Client: The target is phage tail assembly chaperone protein E (or 41 or 14) from Betaproteobacteria, possibly a single domain: MKTYTLSFPVNAPDGGTITELTLRRLKAKEMKAVDLSPADGKVGGILKYVAIMSNVPLAVMDELDAADALQIVGEAADFLAPGTGATPSS

The starting minibinder is: MSEEEEEAEEDESFVRGVREMMKRFGGKERYLKYLRSKIRALSSRLEETEDEEVRRFIRLLRDVFREAERYAERRPQ

Consultant: Every structure and every effect on binding described here comes from computation rather than experiment.

Client: What does the binder edit F57W do?

Consultant: F57, in the binder's fourth helix, rests against target M31, Y49 and L80. Tryptophan makes a poorer predicted binder. It reaches toward target I46, A76 and A77 and hydrogen-bonds to V73's backbone, but the binder moves and loses M31, K32 and L36 contacts. The larger ring probably needs a different seating.

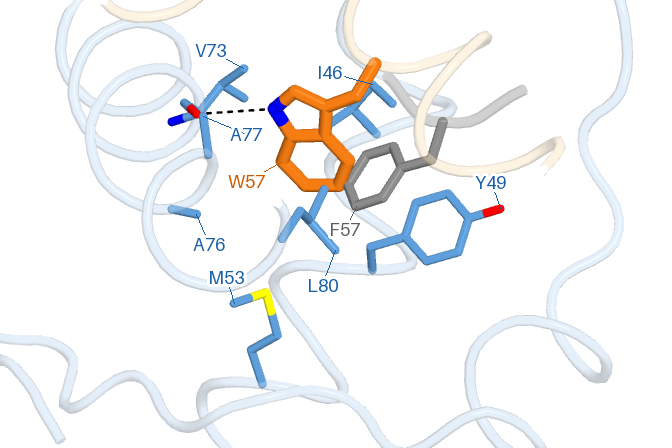
F57W by target I46, Y49, V73 and L80, with the old side chain gray, the new orange and target residues blue. Only one of the repeated predictions is pictured each time, with dashes for its possible hydrogen bonds; some don't hold up in repeat predictions, and the text doesn't count them.

Client: And F65M, on the same helix?

Consultant: F65 covers target V73, G74 and A77. Predicted binding is far poorer. Methionine finds no lasting partner, suggesting that this patch of small residues needs a broad ring.

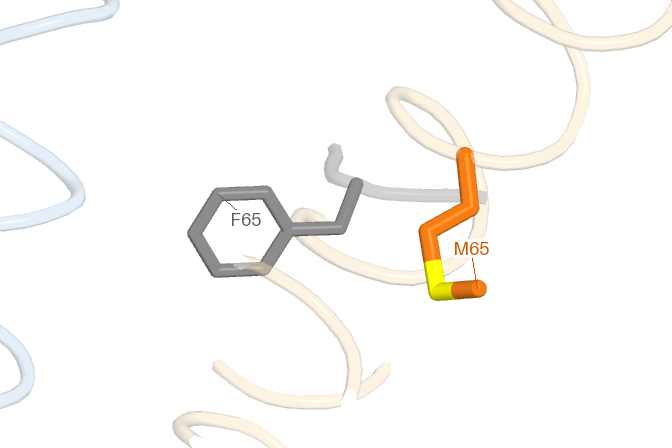
F65M, with no target residue near enough to draw.

Client: What about F25E, Y34H and D51R together?

Consultant: F25 touches target P88, Y34 grazes G74, A86 and T87, and D51 brushes A28. The prediction hardly changes. R51 settles against target A28 while E25 and H34 hold nothing, so these positions seem peripheral.

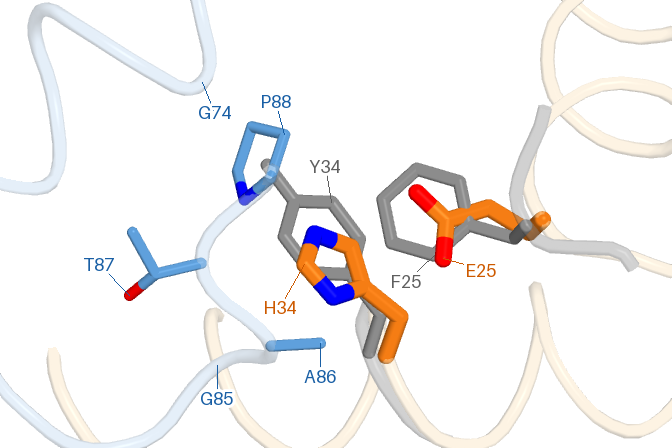
Y34H and F25E near target G74, A86, T87 and P88.

Client: How does E53H fare?

Consultant: E53, in the fourth helix, lies against target K32. This is a better predicted binder and becomes the baseline. Histidine keeps K32 and adds M31, while binder R45 gains contact with target L80. A ring may cover these long side chains better than glutamate does.

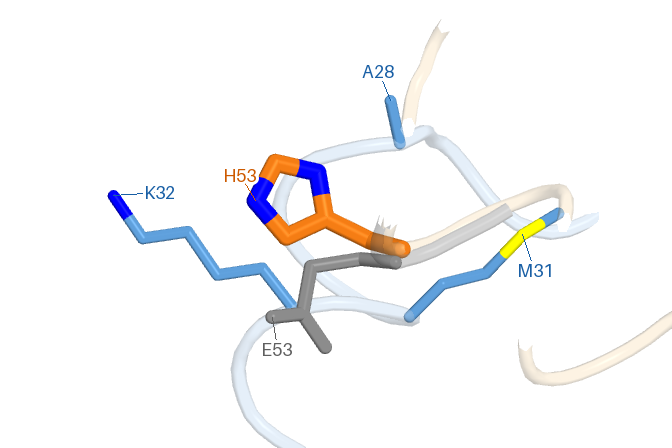
E53H beside target A28, M31 and K32.

Client: Next, F14I, L42M and L61N?

Consultant: F14 meets target V43 and L70, L42 meets A77, and L61 sits among I46, A77 and L80. The result is a poorer predicted binder. I14 loses L70 and N61 loses L80, though M42 gains it. Polar asparagine in a greasy site is a plausible cause, but is not tested alone.

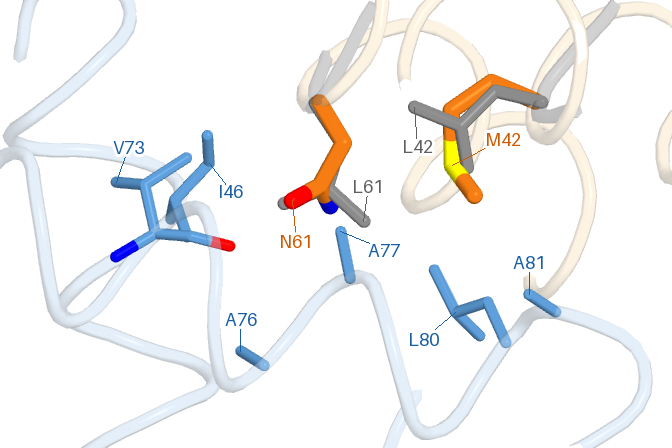
L61N and L42M near target I46, A77 and L80.

Client: What happens with F57M?

Consultant: It replaces the ring against target M31, Y49 and L80, giving a far poorer predicted binder. Methionine slides toward target I46, V73, A76 and A77, and the whole binder shifts. Hydrophobicity alone is apparently insufficient here.

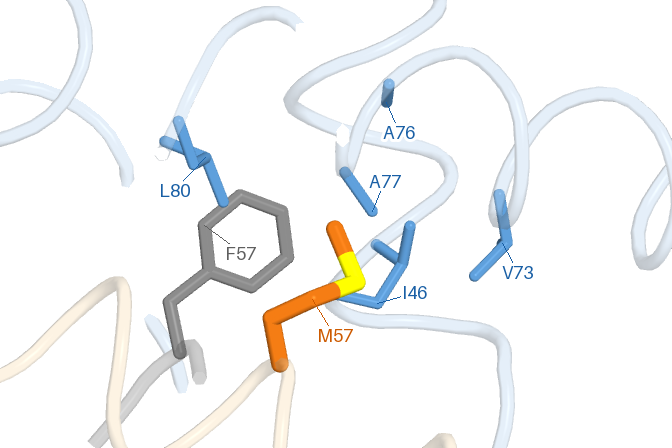
F57M among target I46, V73, A76, A77 and L80.

Client: And K33R, V54I and F65Q?

Consultant: K33 has no stable partner, V54 touches target M31, and F65 covers V73, G74 and A77. Predicted binding drops sharply. The binder repositions, I54 only skims target L80, and R33 and Q65 engage nothing. Losing the F65 ring may explain much of this, as F65M suggests.

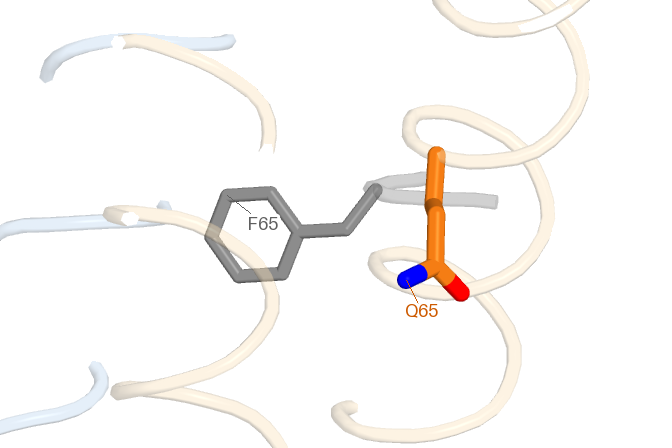
F65Q, with no target residue within drawing range.

Client: What of A41H, L60F and L61W?

Consultant: A41 grazes target A81, L60 nestles among L36, K42, G45 and I46, and L61 meets I46, A77 and L80. Together the edits make a much poorer predicted binder. H41 brushes target A77 and D78, and both aromatic replacements reach Y49, but binder L42, R45 and H53 lose contacts. The added bulk may disturb the surrounding fit.

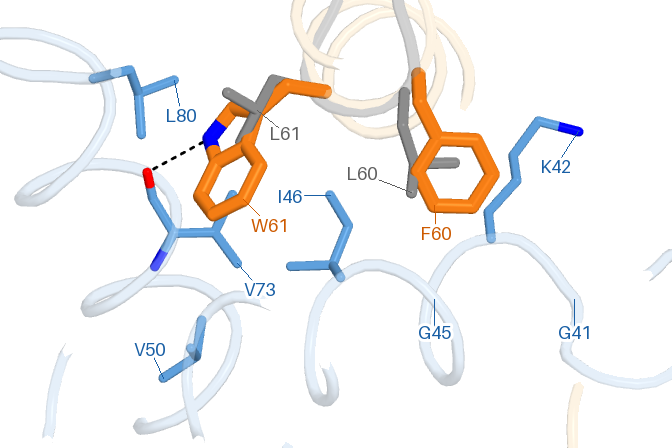
L61W and L60F by target K42, G45, I46, V73 and L80.

Client: Does L60M alone matter?

Consultant: L60 contacts target L36, K42, G45 and I46. Methionine leaves an equally good predicted binder. It trades K42 for Y49, so a flexible hydrophobic chain of similar size seems acceptable.

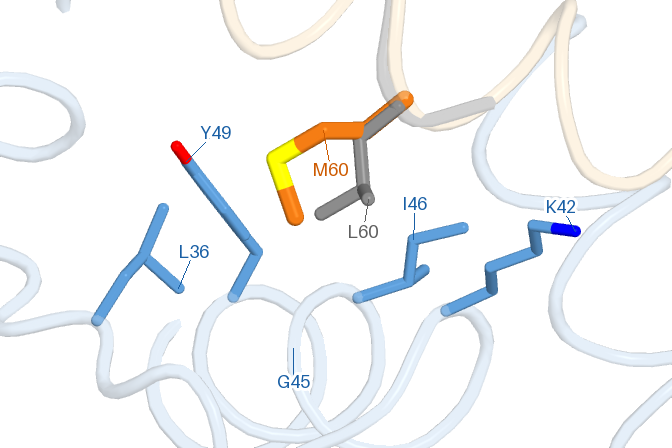
L60M among target L36, K42, G45, I46 and Y49.

Client: How about G17A, in the second helix?

Consultant: G17 lies just within reach of target A66, A67 and L70. Predicted binding stays level. The new methyl touches A66 and L70, evidently fitting without adding much.

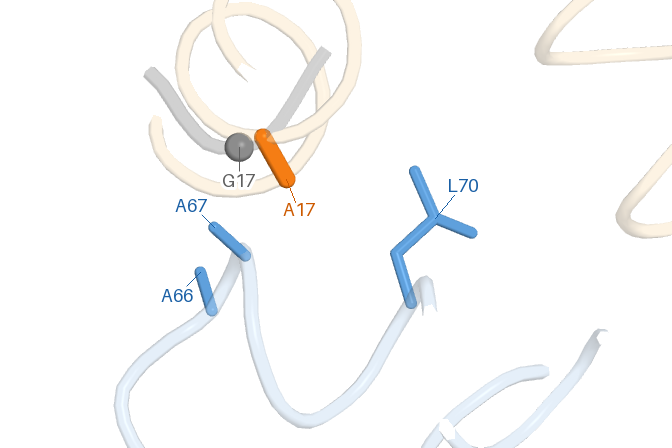
G17A facing target A66, A67 and L70.

Client: And A8E, in the first helix?

Consultant: A8 makes no lasting contact with the target. The design is neither a better nor a poorer predicted binder. Glutamate finds no partner either, which probably explains the indifference.

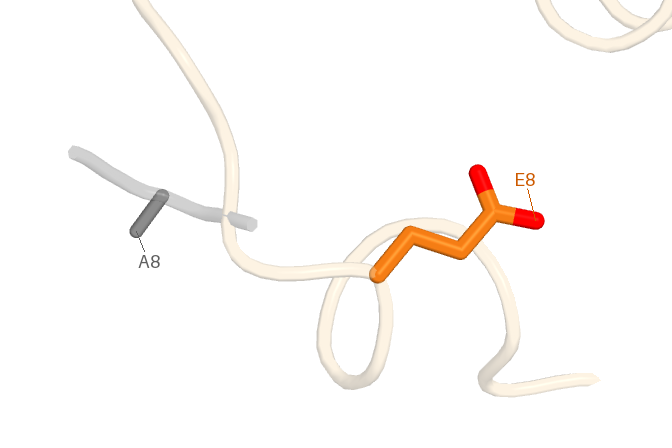
A8E, with no target residue close enough to show.

Client: What do K33L, F57M and V64M give?

Consultant: K33 is unengaged, F57 meets target M31, Y49 and L80, and V64 tucks among K42, V43, I46 and V73. They give a far poorer predicted binder. The binder shifts, M57 again slides toward target V73, M64 reaches only L70, and L33 stays free. F57M alone is already very costly, so V64M's share is unclear.

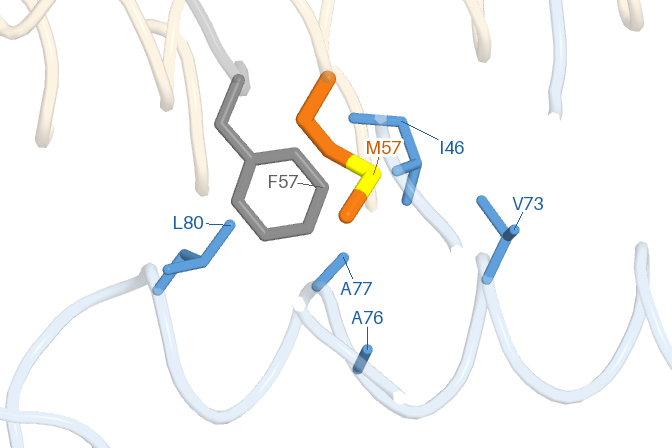
F57M near target I46, V73, A76, A77 and L80.

Client: What about F57T?

Consultant: Again the ring against target M31, Y49 and L80 goes, and the predicted binder is poorer. Threonine keeps those neighbors and hydrogen-bonds to Y49, but binder R45 lets go of target L80. A small side chain probably fills this site less well.

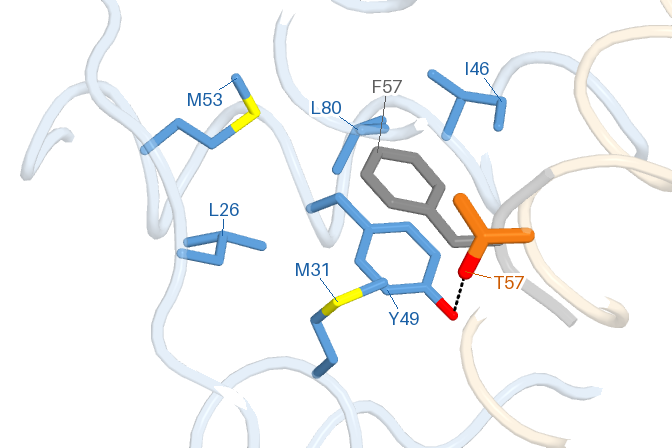
F57T beside target M31, Y49 and L80.

Client: And R24K?

Consultant: R24, in the second helix, hydrogen-bonds to target Y4 and S7 and forms a salt bridge with D68. The prediction is essentially unchanged. Lysine only skims those residues, so these polar links appear to contribute little.

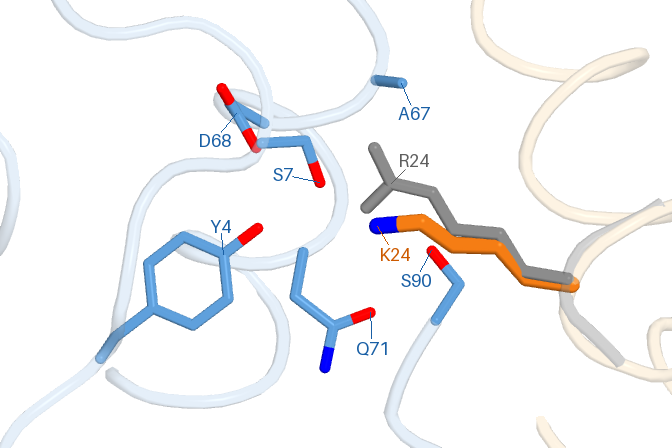
R24K near target Y4, S7, D68 and Q71.

Client: How do E9L, M21L and S37R fare?

Consultant: E9 and S37 have no firm target partners, while M21 lies against target L70 and Q71. The combination is a better predicted binder, and all its edits enter the baseline. L21 adds target A67, and binder R24 hydrogen-bonds to Q71. Leucine may fit more snugly, but L9 and R37, though still unengaged, could contribute indirectly.

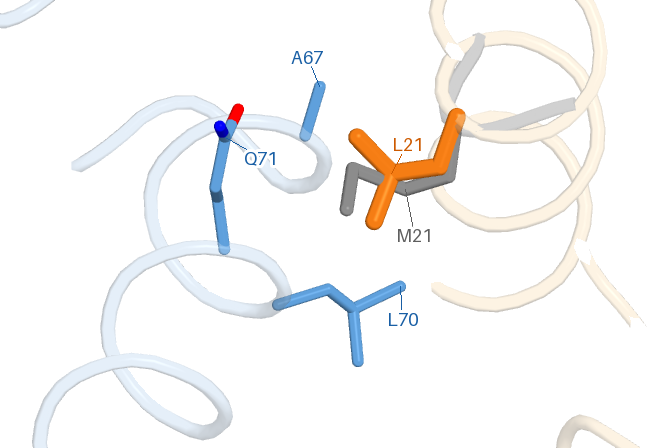
M21L against target A67, L70 and Q71.

Client: What about A8E, G17A and F57M combined?

Consultant: A8 is free, G17 brushes target A66, A67 and L70, and F57 meets M31, Y49 and L80. This predicted binder is far poorer. E8 stays free and A17 touches A66 and L70, but M57 holds only I46 and L80 as the binder moves. The earlier single edits point to F57M.

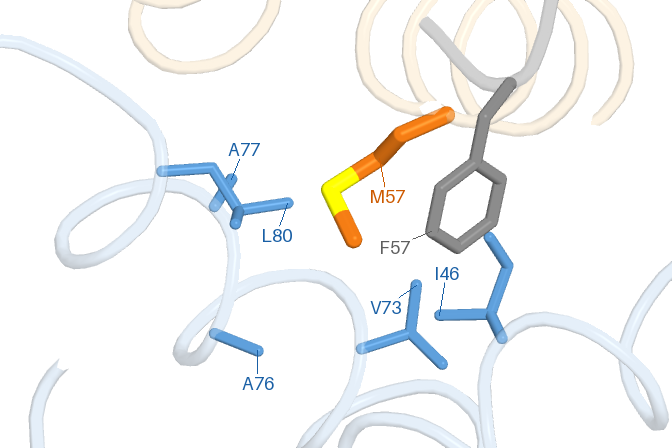
F57M by target I46, V73, A77 and L80.

Client: And E5L, A8V and R45F?

Consultant: E5 and A8 engage nothing. R45, in the third helix, lies along target L80 and P82 and hydrogen-bonds to L80's backbone. Predicted binding weakens. L5 and V8 remain unengaged, and F45 touches L80 and A81 but cannot form that bond, a possible cause that this round doesn't isolate.

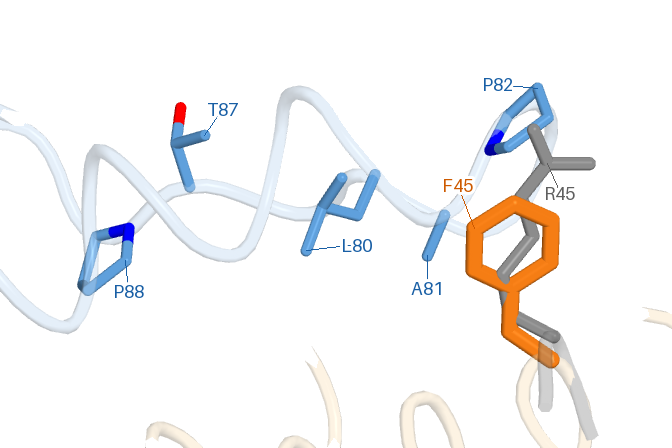
R45F near target L80, A81 and P82.

Client: What do A8S, R56T and L61F do?

Consultant: A8 has no partner. R56 touches target L36 and hydrogen-bonds to Y49 and the backbones of M31 and V34, while L61 meets I46, A77 and L80. A poorer predicted binder results. S8 stays free, T56 merely grazes L36, and F61 adds V73 and A76. Lost hydrogen bonds, crowding or both could be responsible.

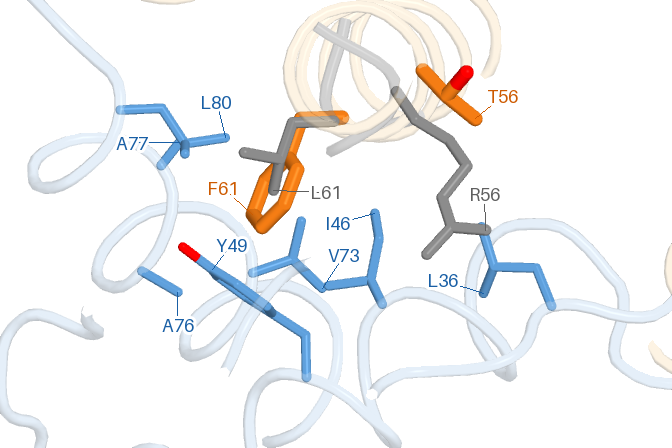
L61F and R56T near target L36, I46, Y49, A77 and L80.

Client: Which design comes out best overall?

Consultant: The one carrying E9L, M21L, S37R and E53H, a better predicted binder than the start, with a confidently modelled interface: MSEEEEEALEDESFVRGVRELMKRFGGKERYLKYLRRKIRALSSRLEETEDEHVRRFIRLLRDVFREAERYAERRPQ

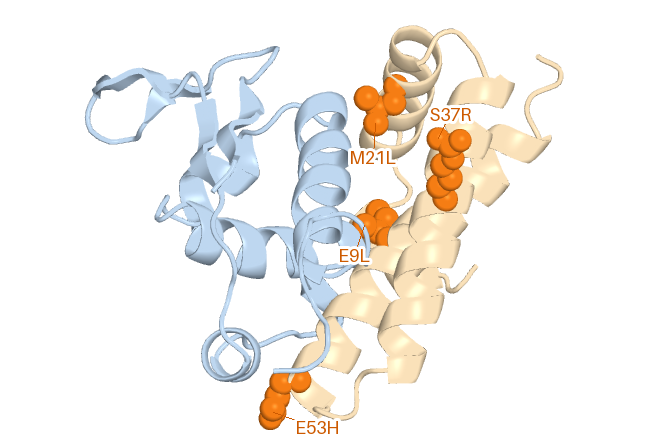
The final complex, with the target pale blue, the binder pale orange and changed side chains as orange spheres.

Client: So what does this target want?

Consultant: The predictions favor a binder whose fourth helix lays well-fitted hydrophobic side chains across the target's helices. The clearest preferences are phenylalanine at 57, against target M31, Y49 and L80, and at 65, over V73, G74 and A77. Between them, leucine or methionine suits 60, and histidine is favored over glutamate at nearby 53.

On less direct evidence from combined edits, they favor binder L61 and V64 around target I46, L21 near target L70, and arginines at 45 and 56 to reach the target's backbone. Binder positions 8, 17 and 24 tolerate the changes tried. Avoid replacing F57 or F65, and be wary of bulky rings at 60 and 61 or a polar residue at 61. Extra contacts do not ensure better predicted binding, especially when the binder must move to make them.